Student: The target is a DUF4440 domain-containing protein from Bacteroidota, possibly a single domain of it: MKTTPVLQLHKELLAAIAAKNEPFLREHIRQEFLFTSANADVLNKEAFVKGFAMNPALKLPLFEPSGQQVIMVNETAIVTAVVHINIIRGNNAPEELWERITETYIQDKGQWKLLASQATFIRR

The starting minibinder is: MSQEEEVEEFLDRAIAALERLDDPEEIEDLIQYARAVFSFQFGNERLYARFEEAVARFRRRRR

Computed backbone of the complex, before any changes:
Amino acid sequence: MKTTPVLQLHKELLAAIAAKNEPFLREHIRQEFLFTSANADVLNKEAFVKGFAMNPALKLPLFEPSGQQVIMVNETAIVTAVVHINIIRGNNAPEELWERITETYIQDKGQWKLLASQATFIRR
Amino acid sequence: MSQEEEVEEFLDRAIAALERLDDPEEIEDLIQYARAVFSFQFGNERLYARFEEAVARFRRRRR
């Protein structure tokens, strides 16, 4: 299997988060999705989409992945990346942070979809 | 309004909503949503601990 499609989806999903593209997120994230936040909270798909990605109190003027590594086993892909983040929470000043993420993708009828993601703070 | 006052108001509203709900699925959805808001919007480790303590007290009262 080629890694290019899953790497492209990974980039598009992060871009969709920053752009608040809810239809794209819901189409490409599995219903069974679990997210482990950098604060160690485990969130289901609805909580991740509504409480993070689509939360109107959050803005992501920078949300850029880099350093991607991919492994593929059968119809499963794991992507790791560093995400450089500028986040605005409500009316507060912008905050810069860096996270390492690990994403698990499965192929569903020939289409990659995100099944799990975990974030960890990177000390800078 | 300070961030701590916003957090306390959100927490009070979340607890009040939990007291009104009977459906286990709706209760879990509310807890999950509140966790996401504390995790991403408020971004303060002390605030997360206060929220989780409130949830634990709520669950103990329901046992």
């Amino acid at each position: 299997m080629k890694t290019t499609p899953v790497l492209q989806l990974h980039k598009e999903l992060l871009a969709a988060i920053a752009a608040k593209n809810e239809p794209f997120l819901r189409e490409h994230i599995r219903q069974e999705f679990l997210f482990t936040s950098a604060n160690a909270d485990v969130l289901n798909k609805e909580a991740f989409v509504k409480g993070f990605a689509m939360n109107p109190a959050l803005k992501l003027p920078l949300f850029e992945p880099s350093g991607q590594q991919v492994i593929m086993v059968n119809e499963t892909a794991i992507v790791t990346a560093v995400v450089h983040i500028n986040i605005i929470r409500g009316n507060n000043a912008p905050e810069e942070l860096w996270e390492r993420i690990t994403e698990t993708y499965i192929q569903d009828k020939g289409q990659w979809k995100l099944l799990a993601s975990q974030a960890t703070f990177i000390r800078r | 309004m300070s961030q701590e006052e916003e957090v306390e108001e959100f927490l009070d509203r979340a607890i009040a909503a939990l007291e009104r709900l009977d459906d286990p699925e709706e209760i879990e959805d509310l807890i999950q949503y509140a966790r996401a808001v504390f995790s991403f919007q408020f971004g303060n480790e002390r605030l997360y601990a206060r929220f989780e303590e409130a949830v634990a007290r709520f669950r103990r009262r329901r046992r």

Tutor: All structures and binding effects here are computed rather than measured, so they may be mistaken.

Student: What does Y48H do in the binder's third helix?

Tutor: Y48 has no steady target contact, and predicted binding is about unchanged. Histidine hydrogen bonds to target D41, and binder R35 settles against target D41 and L43, without evident benefit. The starting design remains the current lead.

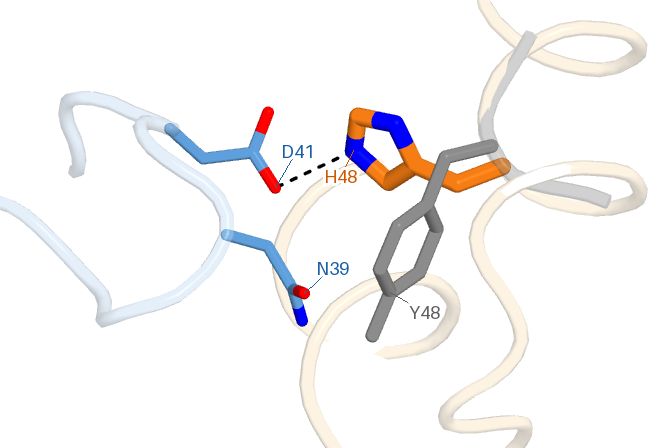
Y48H near target N39 and D41, with the old side chain gray, the new one orange and target residues blue. Throughout, dashed lines are the polar contacts of just the one model drawn; the description keeps to bonds found in a majority of the models.

Student: And S39T with Y48K?

Tutor: S39, in the second helix, hydrogen bonds to target S37 and, through backbone, N39, and rests against D41. This variant is expected to be a stronger binder and becomes the current lead. T39 hydrogen bonds to target D41 and makes a backbone bond with R89, while K48 forms a salt bridge with D41. A hydroxyl and a positive charge plausibly suit that acid, though their effects can't be separated.

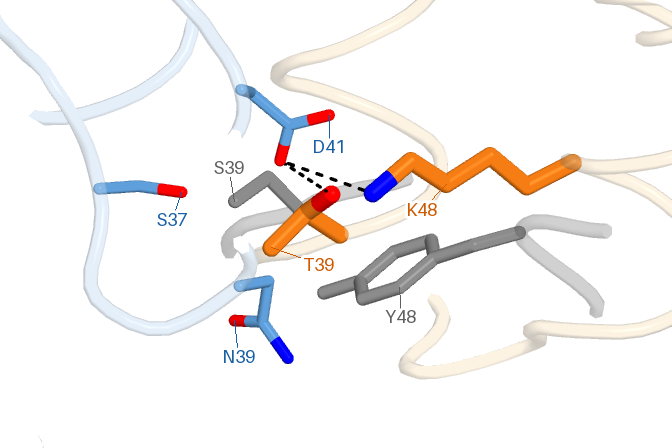
S39T and Y48K beside target S37, N39 and D41.

Student: What about N44D, in a binder loop?

Tutor: That asparagine makes no lasting target contact. Predicted binding is reduced, so we keep it. Aspartate makes none either, but binder Y33 and A36 leave target G51, and binder Q41 loses its bond to target N55. The loop may influence how the second helix sits.

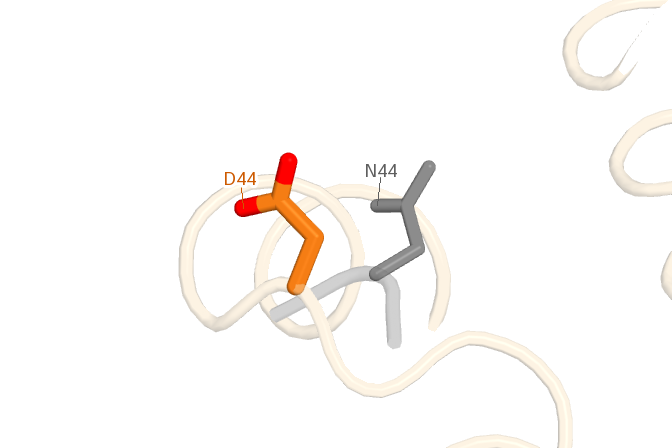
N44D, with no target residue close enough to draw.

Student: Suppose we combine Q32L, T39A and Q41E.

Tutor: All lie in the second helix and hydrogen bond to the target: Q32 with the N44 backbone, T39 with D41, and Q41 with N55. The calculation strongly disfavors the variant and finds no reliable binding arrangement. Leucine and alanine side chains cannot hydrogen bond, and glutamate adds charge, so any of them could be responsible.

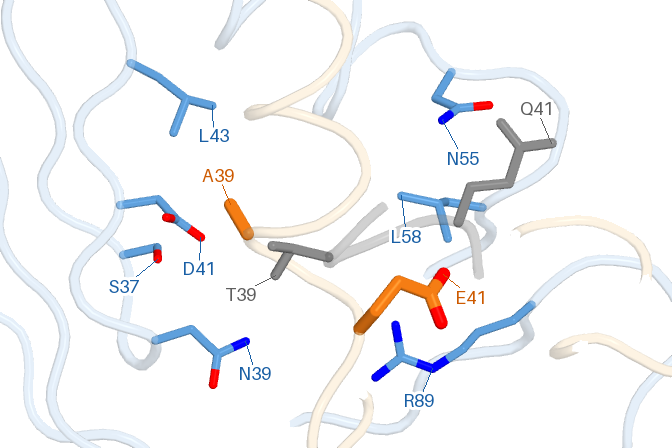
T39A and Q41E amid target N39, D41, N55 and R89.

Student: How does R35H with E45L fare?

Tutor: Binder R35 only grazes target D41 and L43, and E45, in the third helix, grazes target N39. The pair is expected to give a weaker binder and is dropped. H35 hydrogen bonds to target D41, while L45 makes no steady contact. Losing a polar group near N39 may cost more than the new bond supplies.

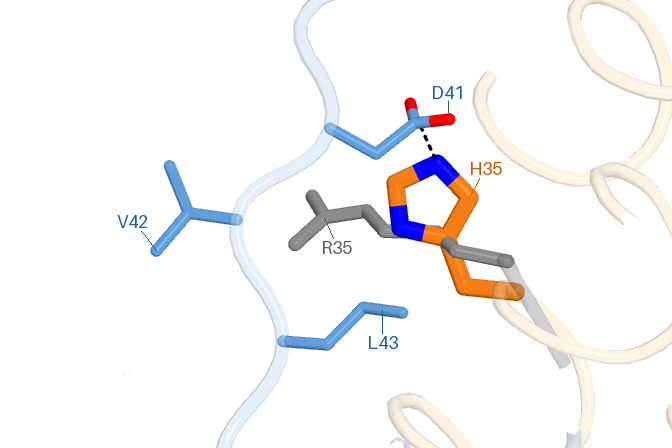
R35H next to target D41, V42 and L43.

Student: What happens with L30F?

Tutor: L30 is in the second helix, without a stable target contact. Predicted binding is improved, and this becomes the current lead. Phenylalanine doesn't engage the target either. It might pack better within the binder, but the interface offers no explanation.

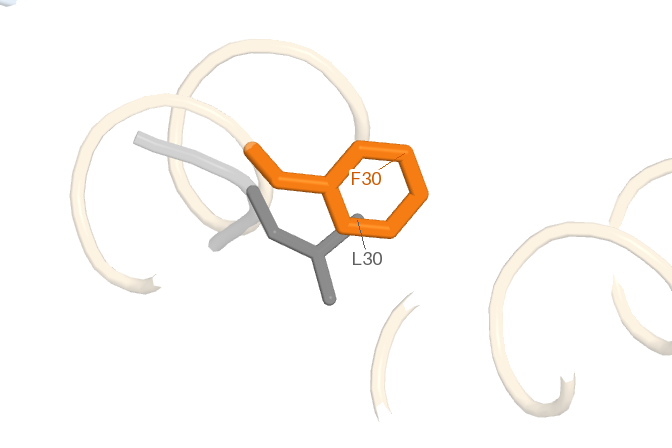
L30F, with no target residue within drawing range.

Student: And R20G, in the first helix?

Tutor: R20 has no regular contact with the target. The variant is expected to be a much weaker binder, so arginine stays. Binder D29 and Q32 lose their hydrogen bonds to target N44, while binder Y33 and V37 pick up contacts on the target's helix. Glycine may loosen the first helix and shift the binding face indirectly.

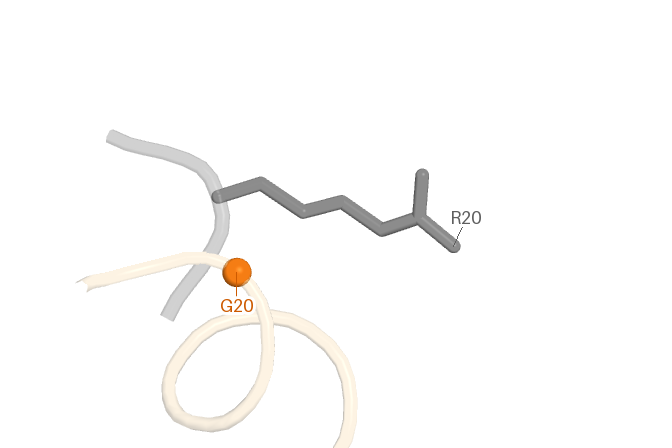
R20G, shown without target residues because none is near.

Student: What about D22S and F58H?

Tutor: Neither D22, in a binder loop, nor F58, in the third helix, holds on to the target. Predicted binding is essentially the same, and the current lead stands. The replacements also stay off the interface, which may explain the tolerance, although binder E45 gains a hydrogen bond to target N39.

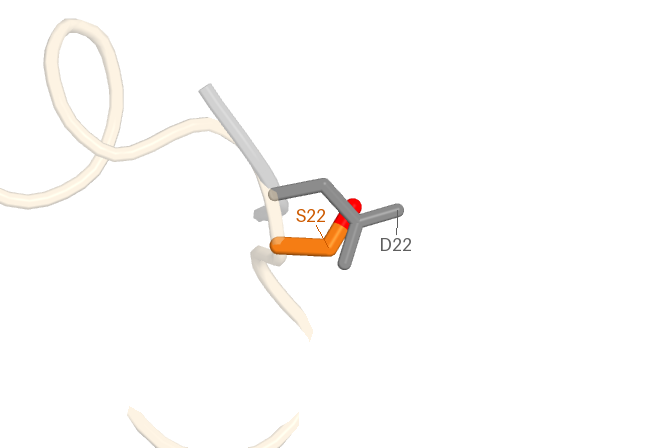
D22S, with no target residue nearby to show.

Student: Take E19R, R35A and E45M together.

Tutor: E19, in the first helix, has no steady contact, while R35 brushes target D41 and E45 brushes target N39. Predicted binding falls sharply, and the set is discarded. M45 lies against N39, but binder D29 and Q32 lose their bonds to target N44, as with R20G. That slippage may matter, though I can't assign it to one substitution.

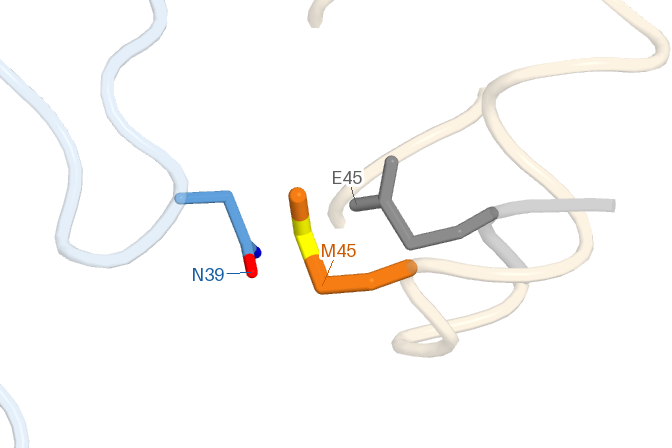
E45M by target N39, with the old binder overlaid on the new pose.

Student: And V7A with E19R and R35A?

Tutor: V7, also in the first helix, lacks a steady target contact, and the other positions start as before. The calculation favors this variant, making it the current lead. Binder Q32 adds a hydrogen bond to target N44 and T39 settles against target D41, although F40 leaves target S37 and L43. The replacements themselves scarcely reach the target, suggesting an indirect effect. Since both variants share E19R and R35A, the contrast points to E45M hurting, V7A helping, or both.

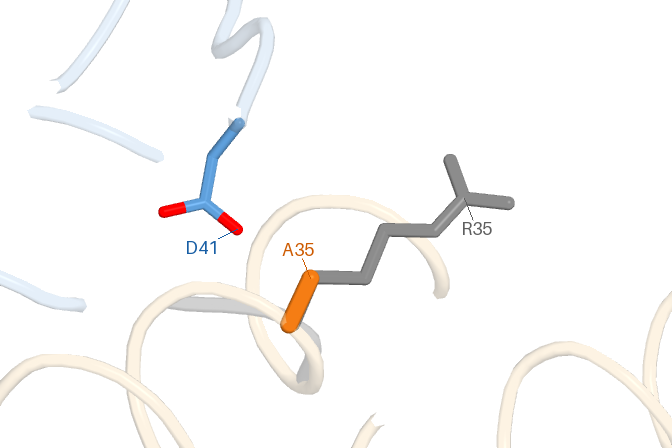
R35A near target D41.

Student: What do A36R and K48E do?

Tutor: Binder A36 nestles against target L43 and G51, and K48 pairs with target D41. This is expected to be a far weaker binder, with no dependable pose, so both residues stay. Arginine probably crowds a tight spot, and glutamate would replace a salt bridge with repulsion.

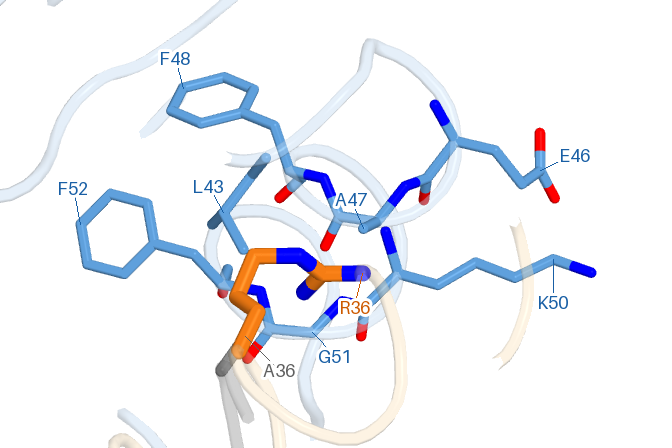
A36R among target L43, A47 and G51, with the variant laid onto the earlier pose.

Student: How about A36P, T39V and E45A?

Tutor: A36 sits on target L43 and G51, T39 hydrogen bonds to target D41, and E45 now bonds to target N39. The combination is heavily disfavored by the calculation, and no convincing complex emerges. Proline can distort a helix, valine lacks threonine's hydroxyl, and alanine removes another polar group. Each could contribute.

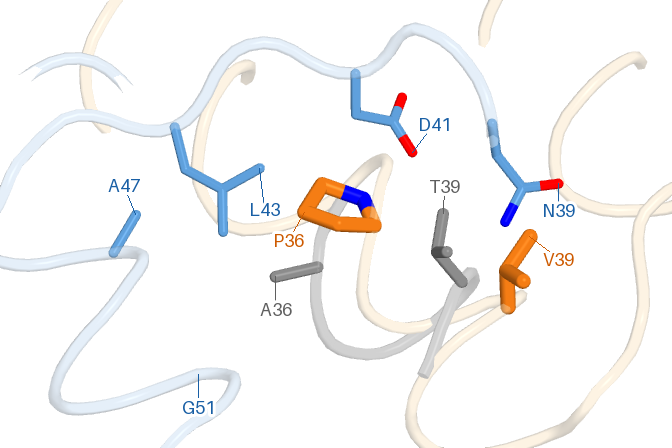
T39V and A36P facing target N39, D41, L43 and G51.

Student: What about D29G with V37I?

Tutor: In the second helix, D29 hydrogen bonds to target N44 and lies against target E46, while V37 just reaches target N55. Predicted binding improves, and both substitutions enter the current lead. G29 only skims N44, I37 lightly touches target G51 and N55, and binder Q32 gains contact with target V42. Removing an acid beside E46 may ease repulsion, or isoleucine may fit better. Either way, the D29 bond appears dispensable.

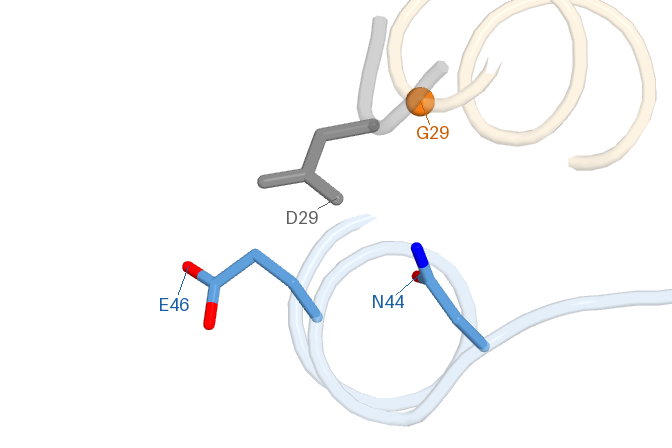
D29G beside target N44 and E46.

Student: And A36N alone?

Tutor: It replaces the methyl group resting on target L43 and G51. Predicted binding is greatly reduced, so alanine stays. The binder adopts a different pose, with asparagine against target K50 and G51. Glycine's missing side chain lets a helix approach closely, and a larger, polar residue probably prevents that fit.

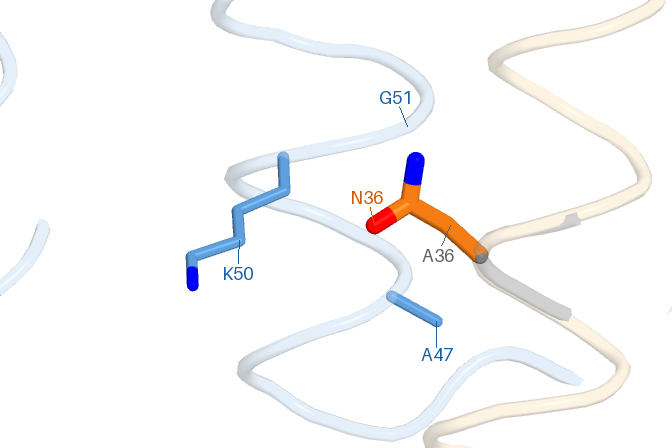
A36N near target A47, K50 and G51, with the old binder superposed on the new pose.

Student: What if we pair A36Q with T39W?

Tutor: A36 has that same close fit, and T39 contacts target N39, D41 and R89. The calculation disfavors the pair by a wide margin and cannot place the binder with confidence. Both replacements add bulk, and tryptophan also gives up the hydroxyl, so crowding and lost bonding are plausible causes.

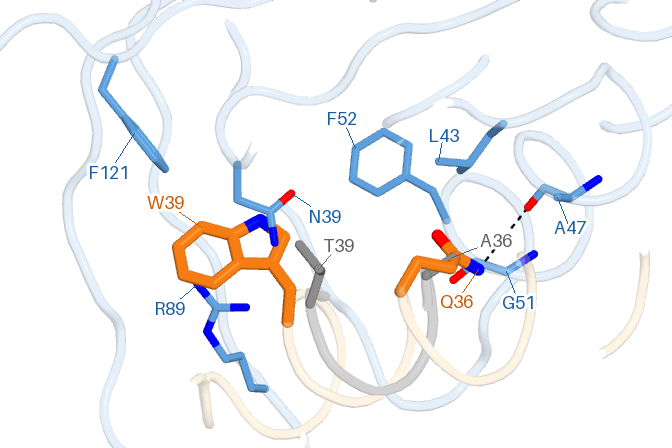
A36Q and T39W amid target N39, L43, G51 and R89.

Student: Does Y33L change anything?

Tutor: Binder Y33 leans on K50 and G51 in the target's helix. Predicted binding holds about level, and the current lead keeps tyrosine. Leucine retains the K50 contact but not G51, suggesting that a nonpolar side chain suffices without a ring.

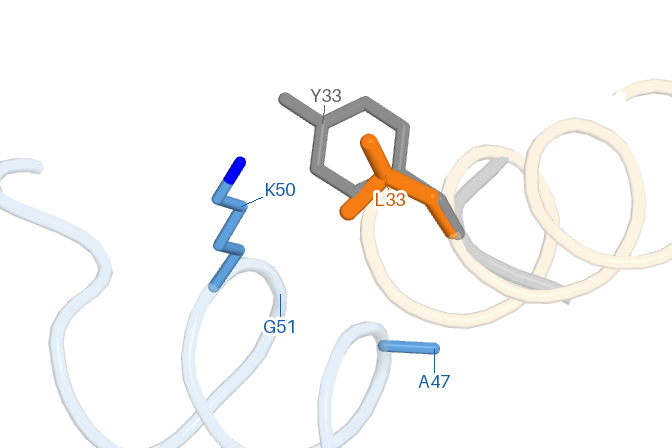
Y33L opposite target A47, K50 and G51.

Student: Consider Q32E, A36G and F40V.

Tutor: Q32 hydrogen bonds to target N44 and lies along V42 and L43. A36 meets target L43 and G51, and F40 presses against target F52. A much weaker binder is expected, with no trustworthy pose, and the variant is set aside. Glutamate loses the amide donor, while glycine and valine remove nonpolar surface, so several supports may fail together.

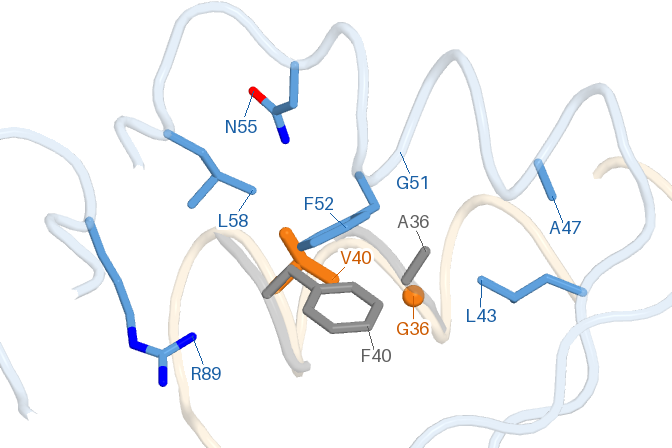
F40V and A36G near target L43, G51 and F52, with the variant placed on the earlier pose.

Student: And G29R with I37F?

Tutor: Both make only glancing contacts, G29 with target N44 and I37 with target G51 and N55. Predicted binding drops steeply, so neither substitution is kept. No well-defined complex appears. Light contact need not mean spare room, and either larger side chain might obstruct the approach.

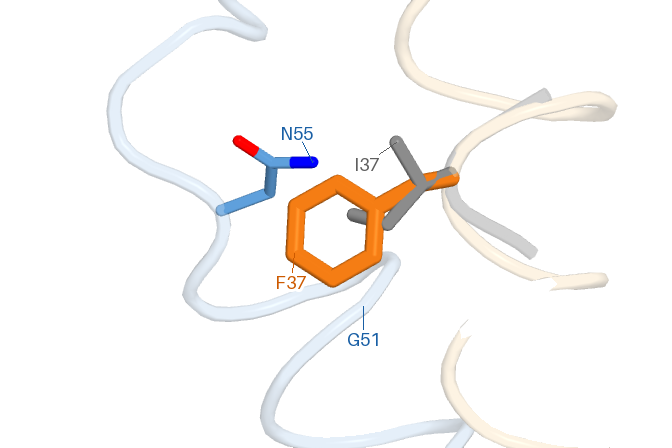
I37F beside target G51 and N55.

Student: What about R13E with Q41N?

Tutor: R13, in the first helix, has no consistent target contact. Q41 hydrogen bonds to target N55 and touches A57. The calculation strongly disfavors this variant too, leaving the current lead in place. The shorter asparagine keeps the N55 bond but loses A57, and binder Q3 releases target R89 and N92, though F40 gains target L58. Shorter reach or the charge reversal might shift the binder.

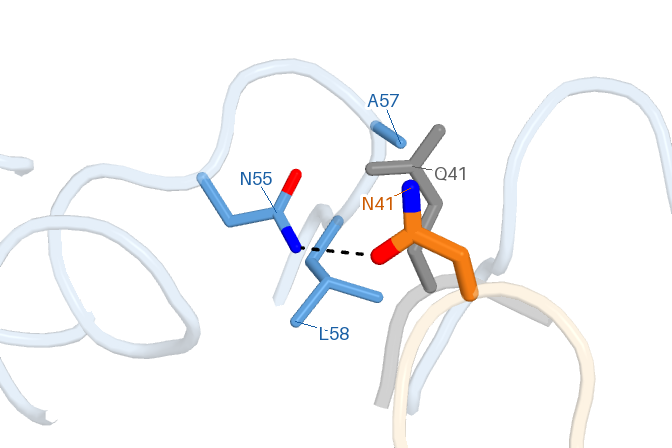
Q41N near target N55, A57 and L58.

Student: Which design comes out best overall?

Tutor: The one carrying V7A, E19R, D29G, L30F, R35A, V37I, S39T and Y48K. It has a confidently modelled interface and is expected to bind much more strongly than the start. Its sequence is: MSQEEEAEEFLDRAIAALRRLDDPEEIEGFIQYAAAIFTFQFGNERLKARFEEAVARFRRRRR

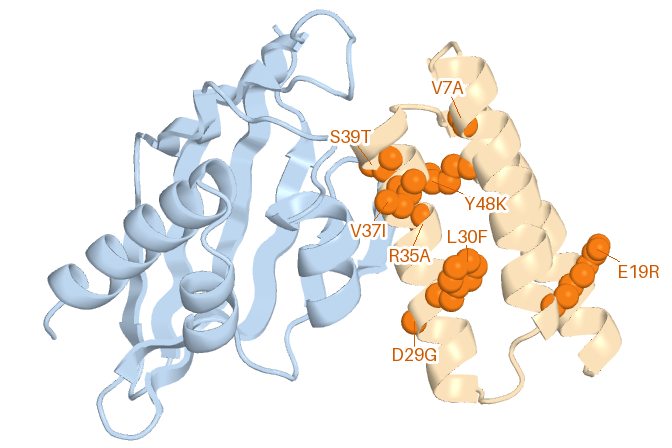
The final complex, with the target pale blue, the binder pale orange and side chains that differ from the start as orange spheres.

Student: So what does this target want from a binder?

Tutor: The predictions favor a closely fitted second helix. Binder position 36 suits alanine against target L43 and G51, with phenylalanine at 40 on target F52 and tyrosine or leucine at 33 on target K50. Around these, glutamines at 32 and 41 bond to target N44 and N55, while threonine at 39 and lysine at 48 engage target D41. Binder E45 reaches target N39, and Q3 reaches target R89.

They disfavor a larger residue at 36 and glycine at 20 or aspartate at 44, despite those last positions lying off the interface. From combined substitutions, and so less certainly, they also argue against an acid facing target D41, nonpolar residues at binder 39 or 45, and added bulk at 29 and 37.